Designing a minibinder against adenylate dimethylallyltransferase

The target was adenylate dimethylallyltransferase from the Rhizobium/Agrobacterium group, and the starting design was a 71-residue minibinder.

Target sequence: MDLHLIFGPTCTGKTTTAIALAQQTGLPVLSLDRVQCCPQLSTGSGRPTVEELKGTTRLYLDDRPLVEGIIAAKQAHHRLIEEVYNHEANGGLILEGGSTSLLNCMARNSYWSADFRWHIIRHKLPDQETFMKAAKARVKQMLHPAAGHSIIQELVYLWNEPRLRPILKEIDGYRYAMLFASQNQITADMLLQLDANMEGKLINGIAQEYFIHARQQEQKFPQVNAAAFDGFEGHPFGMY

Starting design: MTREERFFRRLERAIEGDEDEEEVVEIIAAALRKANGLNGKLSDEEKEEIRKEAREIYTELRRAVLRRRRR

Predicted starting complex, target first:
């Protein structure tokens, strides 16, 4: 079967690339993002909307309530193996995401060393100025989505459950939004009604949090196999 | 070659690569749940039966790997 692996740092356009490839091939996209396994975090985790999907199919590794926490990388890797098995009869699957821990689970496992044809697109981290422009645009869209709940509406609803607060504090976007509220001595509800100056500060802060995460991802990604070419049948990553 | 046969070859390669027994058992258990149409909630008894079957399959795969290493 053909496996199309699209990976790279957050906010580098991976999802757009995956949707375009899904339109060309008719193949579904399996998200490799562990946070996207929680439908309660749809906007803030970066799930594309139905409209953005443009009739393509997007699959997730789990349908997980947030109270169970973010799926562990090893469990996500088991789900990845299962989903690839389930789609083998279709001849192909698109794999898209930036979970460094999940990609390193793949890199360490000889399961992937044969029987697949790999097509790899690795999105690179641009310079900070270019990244921040794209990240701020994405955050603005998450605050004012064309459809569905904003990242702040998701946060406010989930914050009413005290068990979820420690989990939310560990997730980019939601973490900074609550830090911002605390620093400005406002409640989570007041984040829904920020003036333009305060919203601008929130956008910049979340985008900066994404940049820090993207730099960490860039340092932790497994190395693509130096022998890999389009349709390579060996392991997609170096085996250490 | 069937899809199932390819799946077991991939698992044998994981065992040859020193993947932990419990990790391989969990992969097999997930496949058994799917093959039996058990994507929903399972009783504790059903979960234990699936894990027992998965461990038996793991043992056979490991024996096959060890036989190849001796040749």

The binder met the target mainly through two helices. On the first, Phe7 lay against the target's Tyr85 and Tyr111, while several arginines formed salt bridges with its Glu88 and Asp115. On the second, Glu23, Glu26 and Ile27 gathered around the target's His78. All structures and effects described here were computed from predicted interfaces, not measured.

1. Histidine in place of Phe7 appeared to impair predicted binding. The phenyl ring had rested against the target's Tyr85 and Tyr111, and a smaller, more polar ring probably suited them less well. The variant could not be placed reliably on the target.

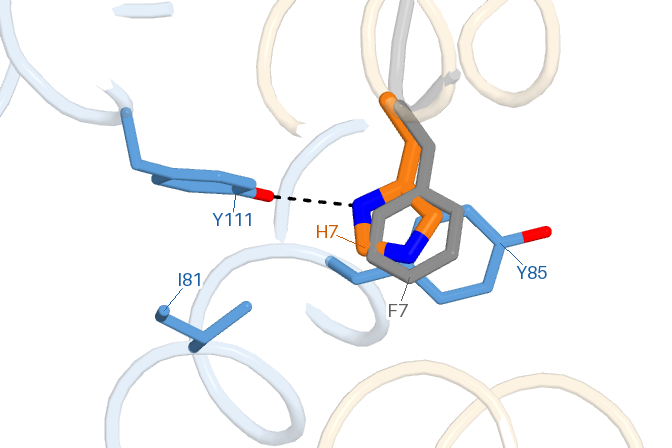
Histidine in place of Phe7 near the target's Ile81, Tyr85 and Tyr111, with the old side chain gray, the new one orange and target residues blue. Each close-up shows one of several predicted models, with close polar atoms joined by dashes; a bond that most other predictions lack is treated as absent in the text.

2. Glutamate in place of Arg3, proline in place of Arg13 and glutamine in place of Glu23 shifted predicted binding very unfavorably. The original residues had contacted the target's Tyr85 and Glu88, its Ser113 to Asp115 stretch, and its Lys74 and His78, respectively. Charge repulsion or a helix disrupted by proline could have contributed, but no dependable pose emerged.

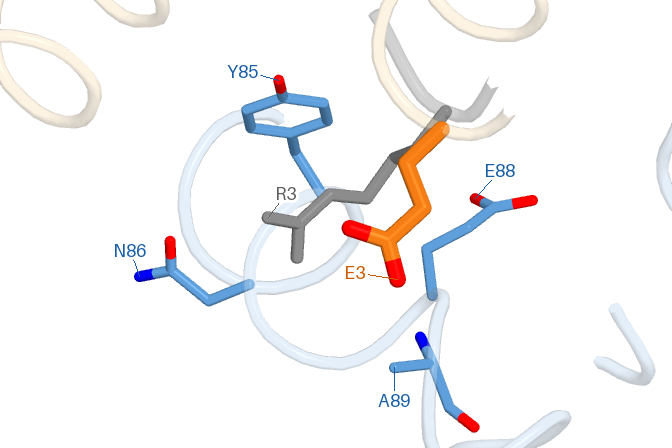
Glutamate in place of Arg3, with the target's Tyr85, Asn86 and Glu88.

3. The variant with aspartate in place of Arg10, alanine in place of Leu11 and tyrosine in place of Lys34 was judged worse in predicted binding. Arg10 had paired with the target's Glu88 and Asp115, which would tend to repel aspartate, and Leu11 had leaned on Tyr111. Lys34 had only grazed the target. The pose was uncertain, and no single mutation could be blamed.

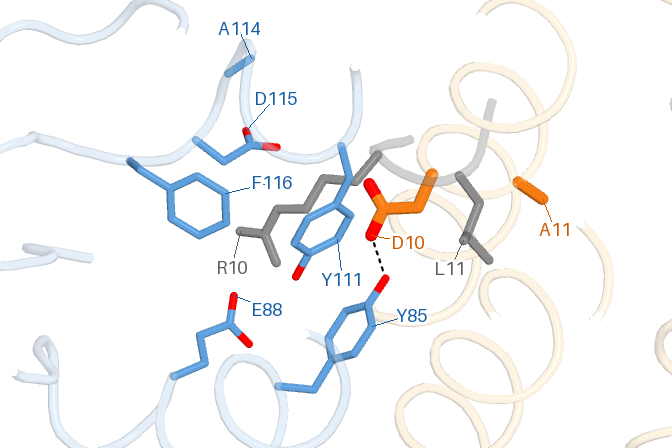
Aspartate in place of Arg10 and alanine in place of Leu11, near the target's Glu88, Tyr111 and Asp115.

4. With alanine in place of Arg10, predicted affinity was far lower. Besides forming salt bridges, the arginine had lain along the target's Tyr111 and Phe116. Alanine has neither the charge nor the reach, which probably explains why no convincing complex was found.

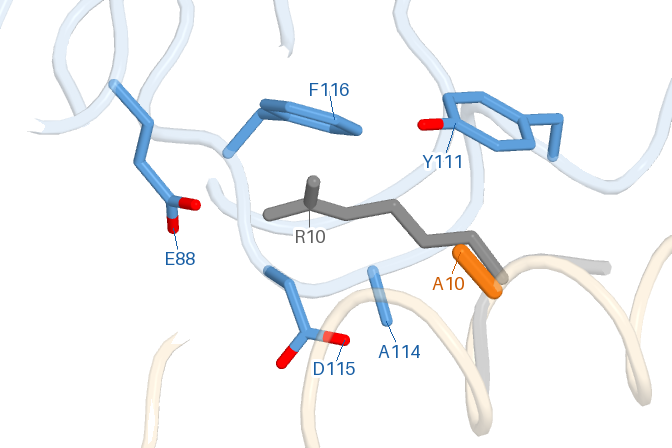
Alanine in place of Arg10, with the target's Glu88, Tyr111, Asp115 and Phe116.

5. The binder was altered by phenylalanine in place of Arg10 and alanine in place of Glu19, and its modelled grip loosened greatly. Phenylalanine offered bulk but no charge for the target's carboxylates, while alanine could not keep Glu19's hydrogen bond to the target's Asn109. The placement was again unreliable.

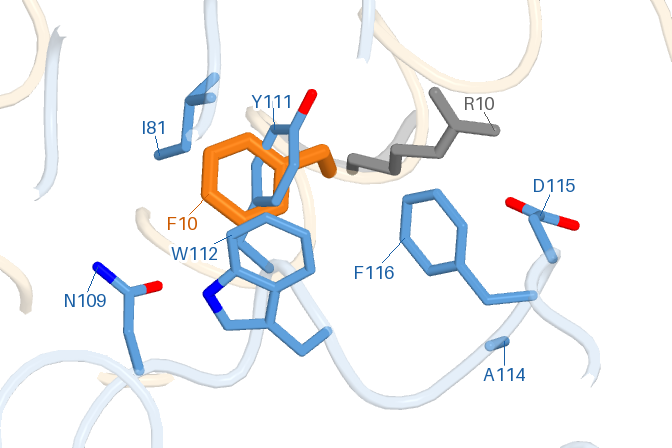
Phenylalanine in place of Arg10, overlaid on the earlier pose near the target's Tyr111, Asp115 and Phe116.

6. Leucine in place of Ala30 appeared to improve predicted binding. Alanine had just brushed the target's Glu82, whereas leucine reached His78, plausibly filling spare room beside the second helix. Elsewhere, the binder's Ala14 met Tyr111, and Arg10 and Arg13 lost their salt bridges to Asp115, though Arg10 gained a hydrogen bond to its backbone. Leu30 was carried forward.

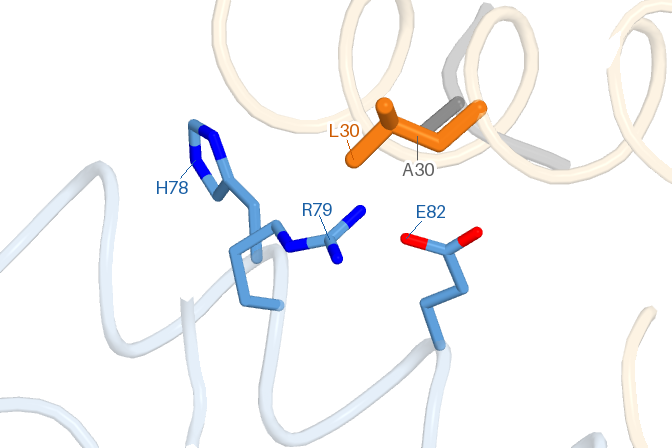
Leucine in place of Ala30, with the target's His78, Arg79 and Glu82.

7. Valine in place of Ala14 and aspartate in place of Glu19, added to the best design so far, shifted predicted binding favorably. Valine presented a larger nonpolar surface to the target's Tyr111, while the shorter aspartate let go of Asn109. The binder's Arg13 gained hydrogen bonds with Ser110 and Tyr111, and Arg10 traded its backbone bond to Asp115 for a salt bridge. Both mutations were kept, their separate contributions unknown.

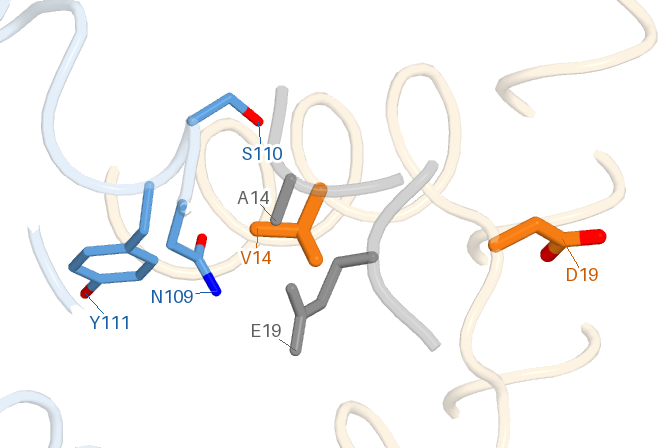
Valine in place of Ala14 and aspartate in place of Glu19, near the target's Asn109, Ser110 and Tyr111.

8. The variant with serine in place of Glu4, alanine in place of Phe7 and methionine in place of Leu30 was judged far worse in predicted binding. Glu4 had scarcely met the target, but Phe7 had covered its two tyrosines and Leu30 its His78. Losing the ring was a plausible cause, although it was not isolated and the pose was unresolved.

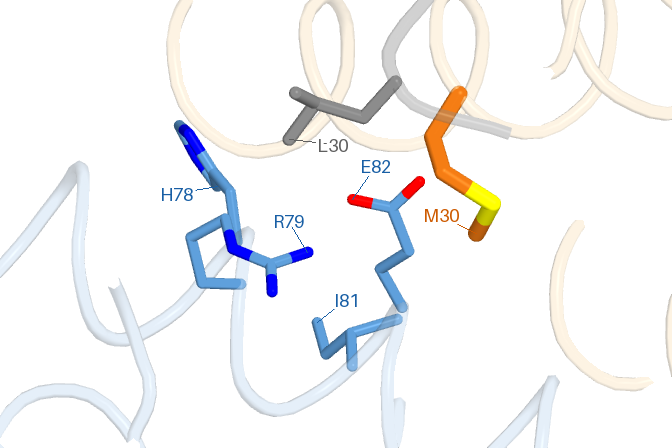
Methionine in place of Leu30, with the target's His78, Arg79, Ile81 and Glu82.

9. With glutamine in place of Glu4, leucine in place of Ile27 and glutamate in place of Lys34, expected affinity was much lower. Ile27 had fitted against the target's His78 and Ile81, and Lys34 against Asn86. Altered shape at one position or reversed charge at the other might have mattered, but there was no trustworthy pose to decide.

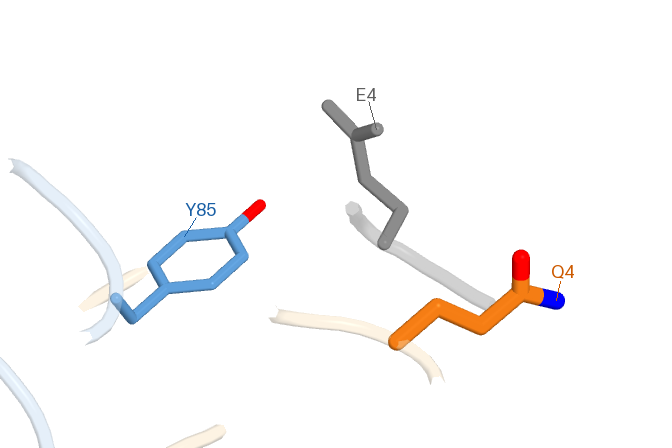
Glutamine in place of Glu4, overlaid on the earlier pose beside the target's Tyr85.

10. The binder again received histidine in place of Phe7, now alongside Leu30, Val14 and Asp19, and its predicted grip loosened. This time histidine could be seen against both target tyrosines, even hydrogen bonding to Tyr111. That bond apparently did not make up for the lost nonpolar surface.

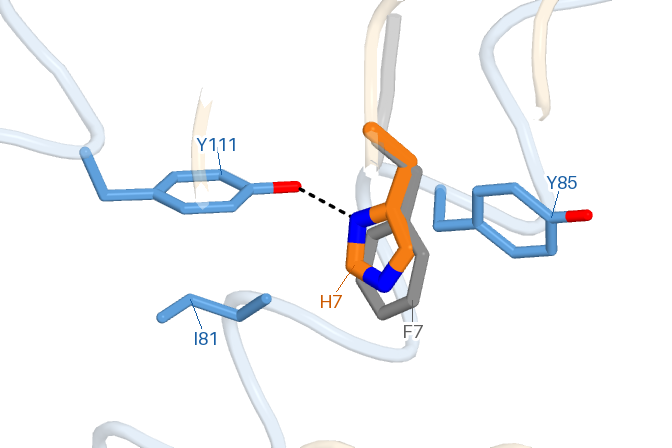
Histidine in place of Phe7, with the target's Ile81, Tyr85 and Tyr111.

11. Lysine in place of Arg3, phenylalanine in place of Leu11 and glutamine in place of Arg13 appeared to impair predicted binding severely. The arginines had hydrogen bonded to the target at Tyr85 and around Ser113. Phenylalanine may have crowded Tyr111, where leucine had fitted, but without a credible pose this remained conjecture.

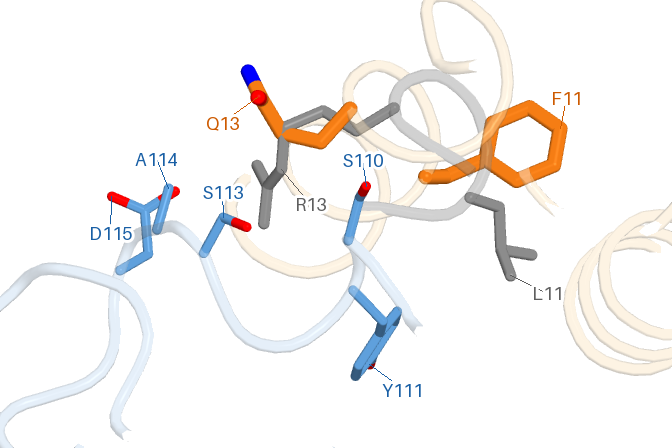
Glutamine in place of Arg13 and phenylalanine in place of Leu11, near the target's Tyr111, Ser113 and Asp115.

12. Leucine in place of Arg13 left predicted binding about where it was. Arginine had made hydrogen bonds with the target's Ser110, Tyr111, Ser113 and Ala114 and a salt bridge with Asp115, yet leucine merely skimmed Ser110 and Ala114. Neighbors may have compensated: the binder's Arg6 reached Asp115, and Arg10 swapped its Asp115 salt bridge for hydrogen bonds to that loop's backbone. Arg13 was retained.

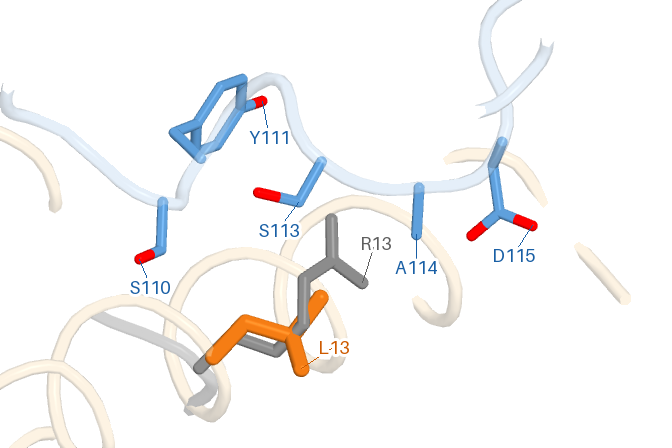
Leucine in place of Arg13, with the target's Ser110, Ser113, Ala114 and Asp115.

13. The variant with isoleucine in place of Phe7 was judged far worse in predicted binding, and its position on the target was uncertain. Isoleucine is nonpolar but branched, so the result suggested that the target's Tyr85 and Tyr111 preferred a flat ring.

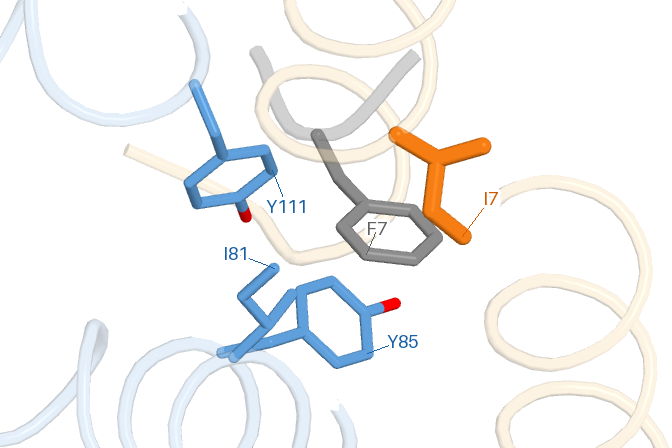
Isoleucine in place of Phe7, overlaid on the earlier pose near the target's Ile81, Tyr85 and Tyr111.

14. With alanine in place of Arg3, lysine in place of Arg6 and lysine in place of Arg33, predicted affinity was higher. Ala3 gave up the target's Tyr85 but still touched Glu88. Lys6 kept the Glu88 salt bridge and also nestled against that residue, while position 33 stayed clear of the target. Elsewhere, Leu30 reached Arg79 and Glu82, and Arg10 bonded to the Asp115 backbone. The binder may have settled more closely, and all three mutations were carried forward as a group.

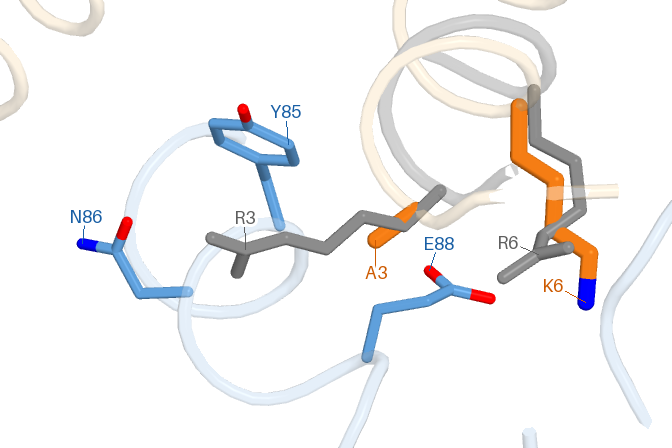
Alanine in place of Arg3 and lysine in place of Arg6, near the target's Tyr85, Asn86 and Glu88.

15. The binder was altered by arginine in place of Lys6, valine in place of Arg10 and lysine in place of Ile27, and its computed grip weakened sharply. Arg6 had been tolerated earlier. The likelier causes were losing Arg10's salt bridge to the target's Glu88 and putting a charge against Ile81, though no firm pose was obtained.

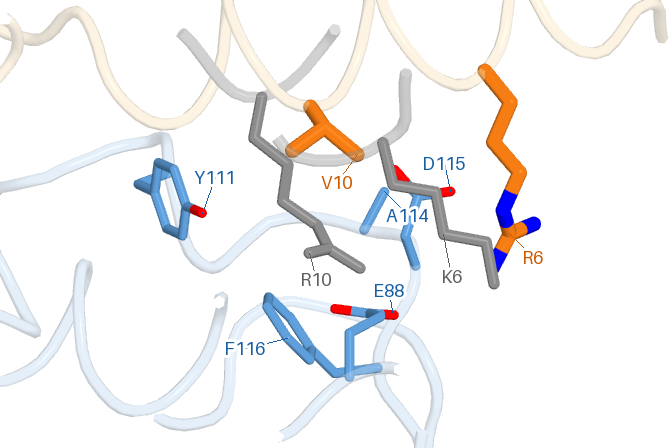
Valine in place of Arg10 and arginine in place of Lys6, overlaid on the earlier pose near the target's Glu88, Tyr111 and Asp115.

16. Lysine in place of Gly17 appeared to improve predicted binding. Glycine had made no lasting contact, whereas lysine lay against the target's Ser110. It probably extended the interface and may also have steadied the first helix, since lysine favors helices more than glycine does. Lys17 was kept.

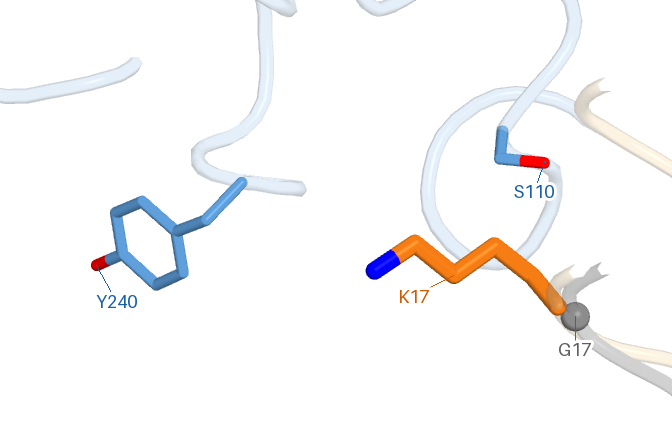
Lysine in place of Gly17, with the target's Ser110 and Tyr240.

17. Histidine in place of Phe7, histidine in place of Arg13 and arginine in place of Asn36 shifted predicted binding unfavorably. His7 again met both target tyrosines and hydrogen bonded to Tyr111. His13 lost arginine's polar contacts, position 36 remained off the interface, and Leu30 slipped away from the target's Arg79. The decline was consistent with the earlier His7 variants, though the other mutations could have contributed.

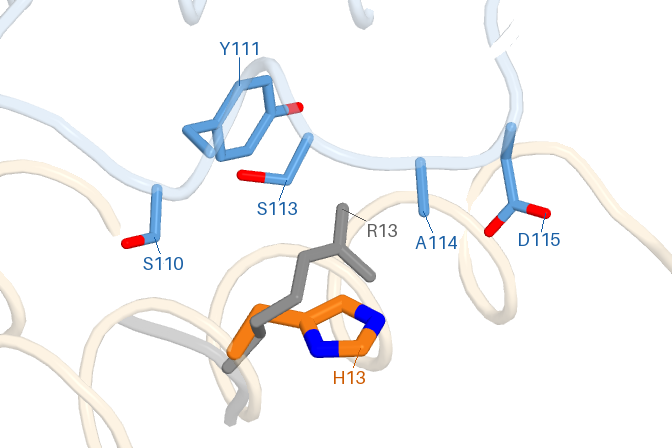
Histidine in place of Arg13, with the target's Ser110, Ser113, Ala114 and Asp115.

The best design overall was variant 16, which carried Ala3, Lys6, Val14, Lys17, Asp19, Leu30 and Lys33. Its interface was modelled with confidence, and its predicted binding was far better than that of the starting design.

Final design: MTAEEKFFRRLERVIEKDDDEEEVVEIIALALKKANGLNGKLSDEEKEEIRKEAREIYTELRRAVLRRRRR

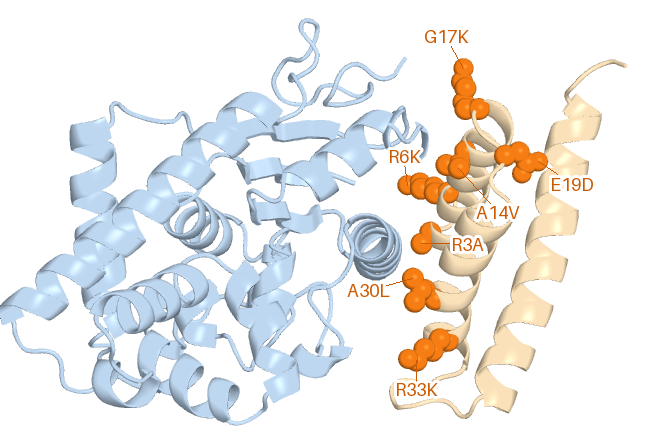
The final complex, with the target pale blue, the binder pale orange and the side chains that differ from the start as orange spheres.

The predictions favored a binder that covered the target's Tyr85 and Tyr111 with nonpolar side chains, centered on Phe7 and flanked by Leu11 and Val14. They also favored positive charge at the target's Glu88, from Lys6 and especially Arg10, which was long enough to reach Tyr111, Phe116 and the Asp115 backbone too. On the second helix, Ile27 and Leu30 supplied aliphatic bulk around the target's His78, with Glu23 and Glu26 hydrogen bonding to it. At the edge, lysine was preferred to glycine at position 17, while position 13 accepted leucine despite arginine's many contacts.

The changes to avoid were chiefly a polar or nonaromatic residue at position 7 and the loss of arginine at position 10. Replacing Leu11 or Ile27 also accompanied poorer predictions, but only in combination with other mutations, so that warning was less certain.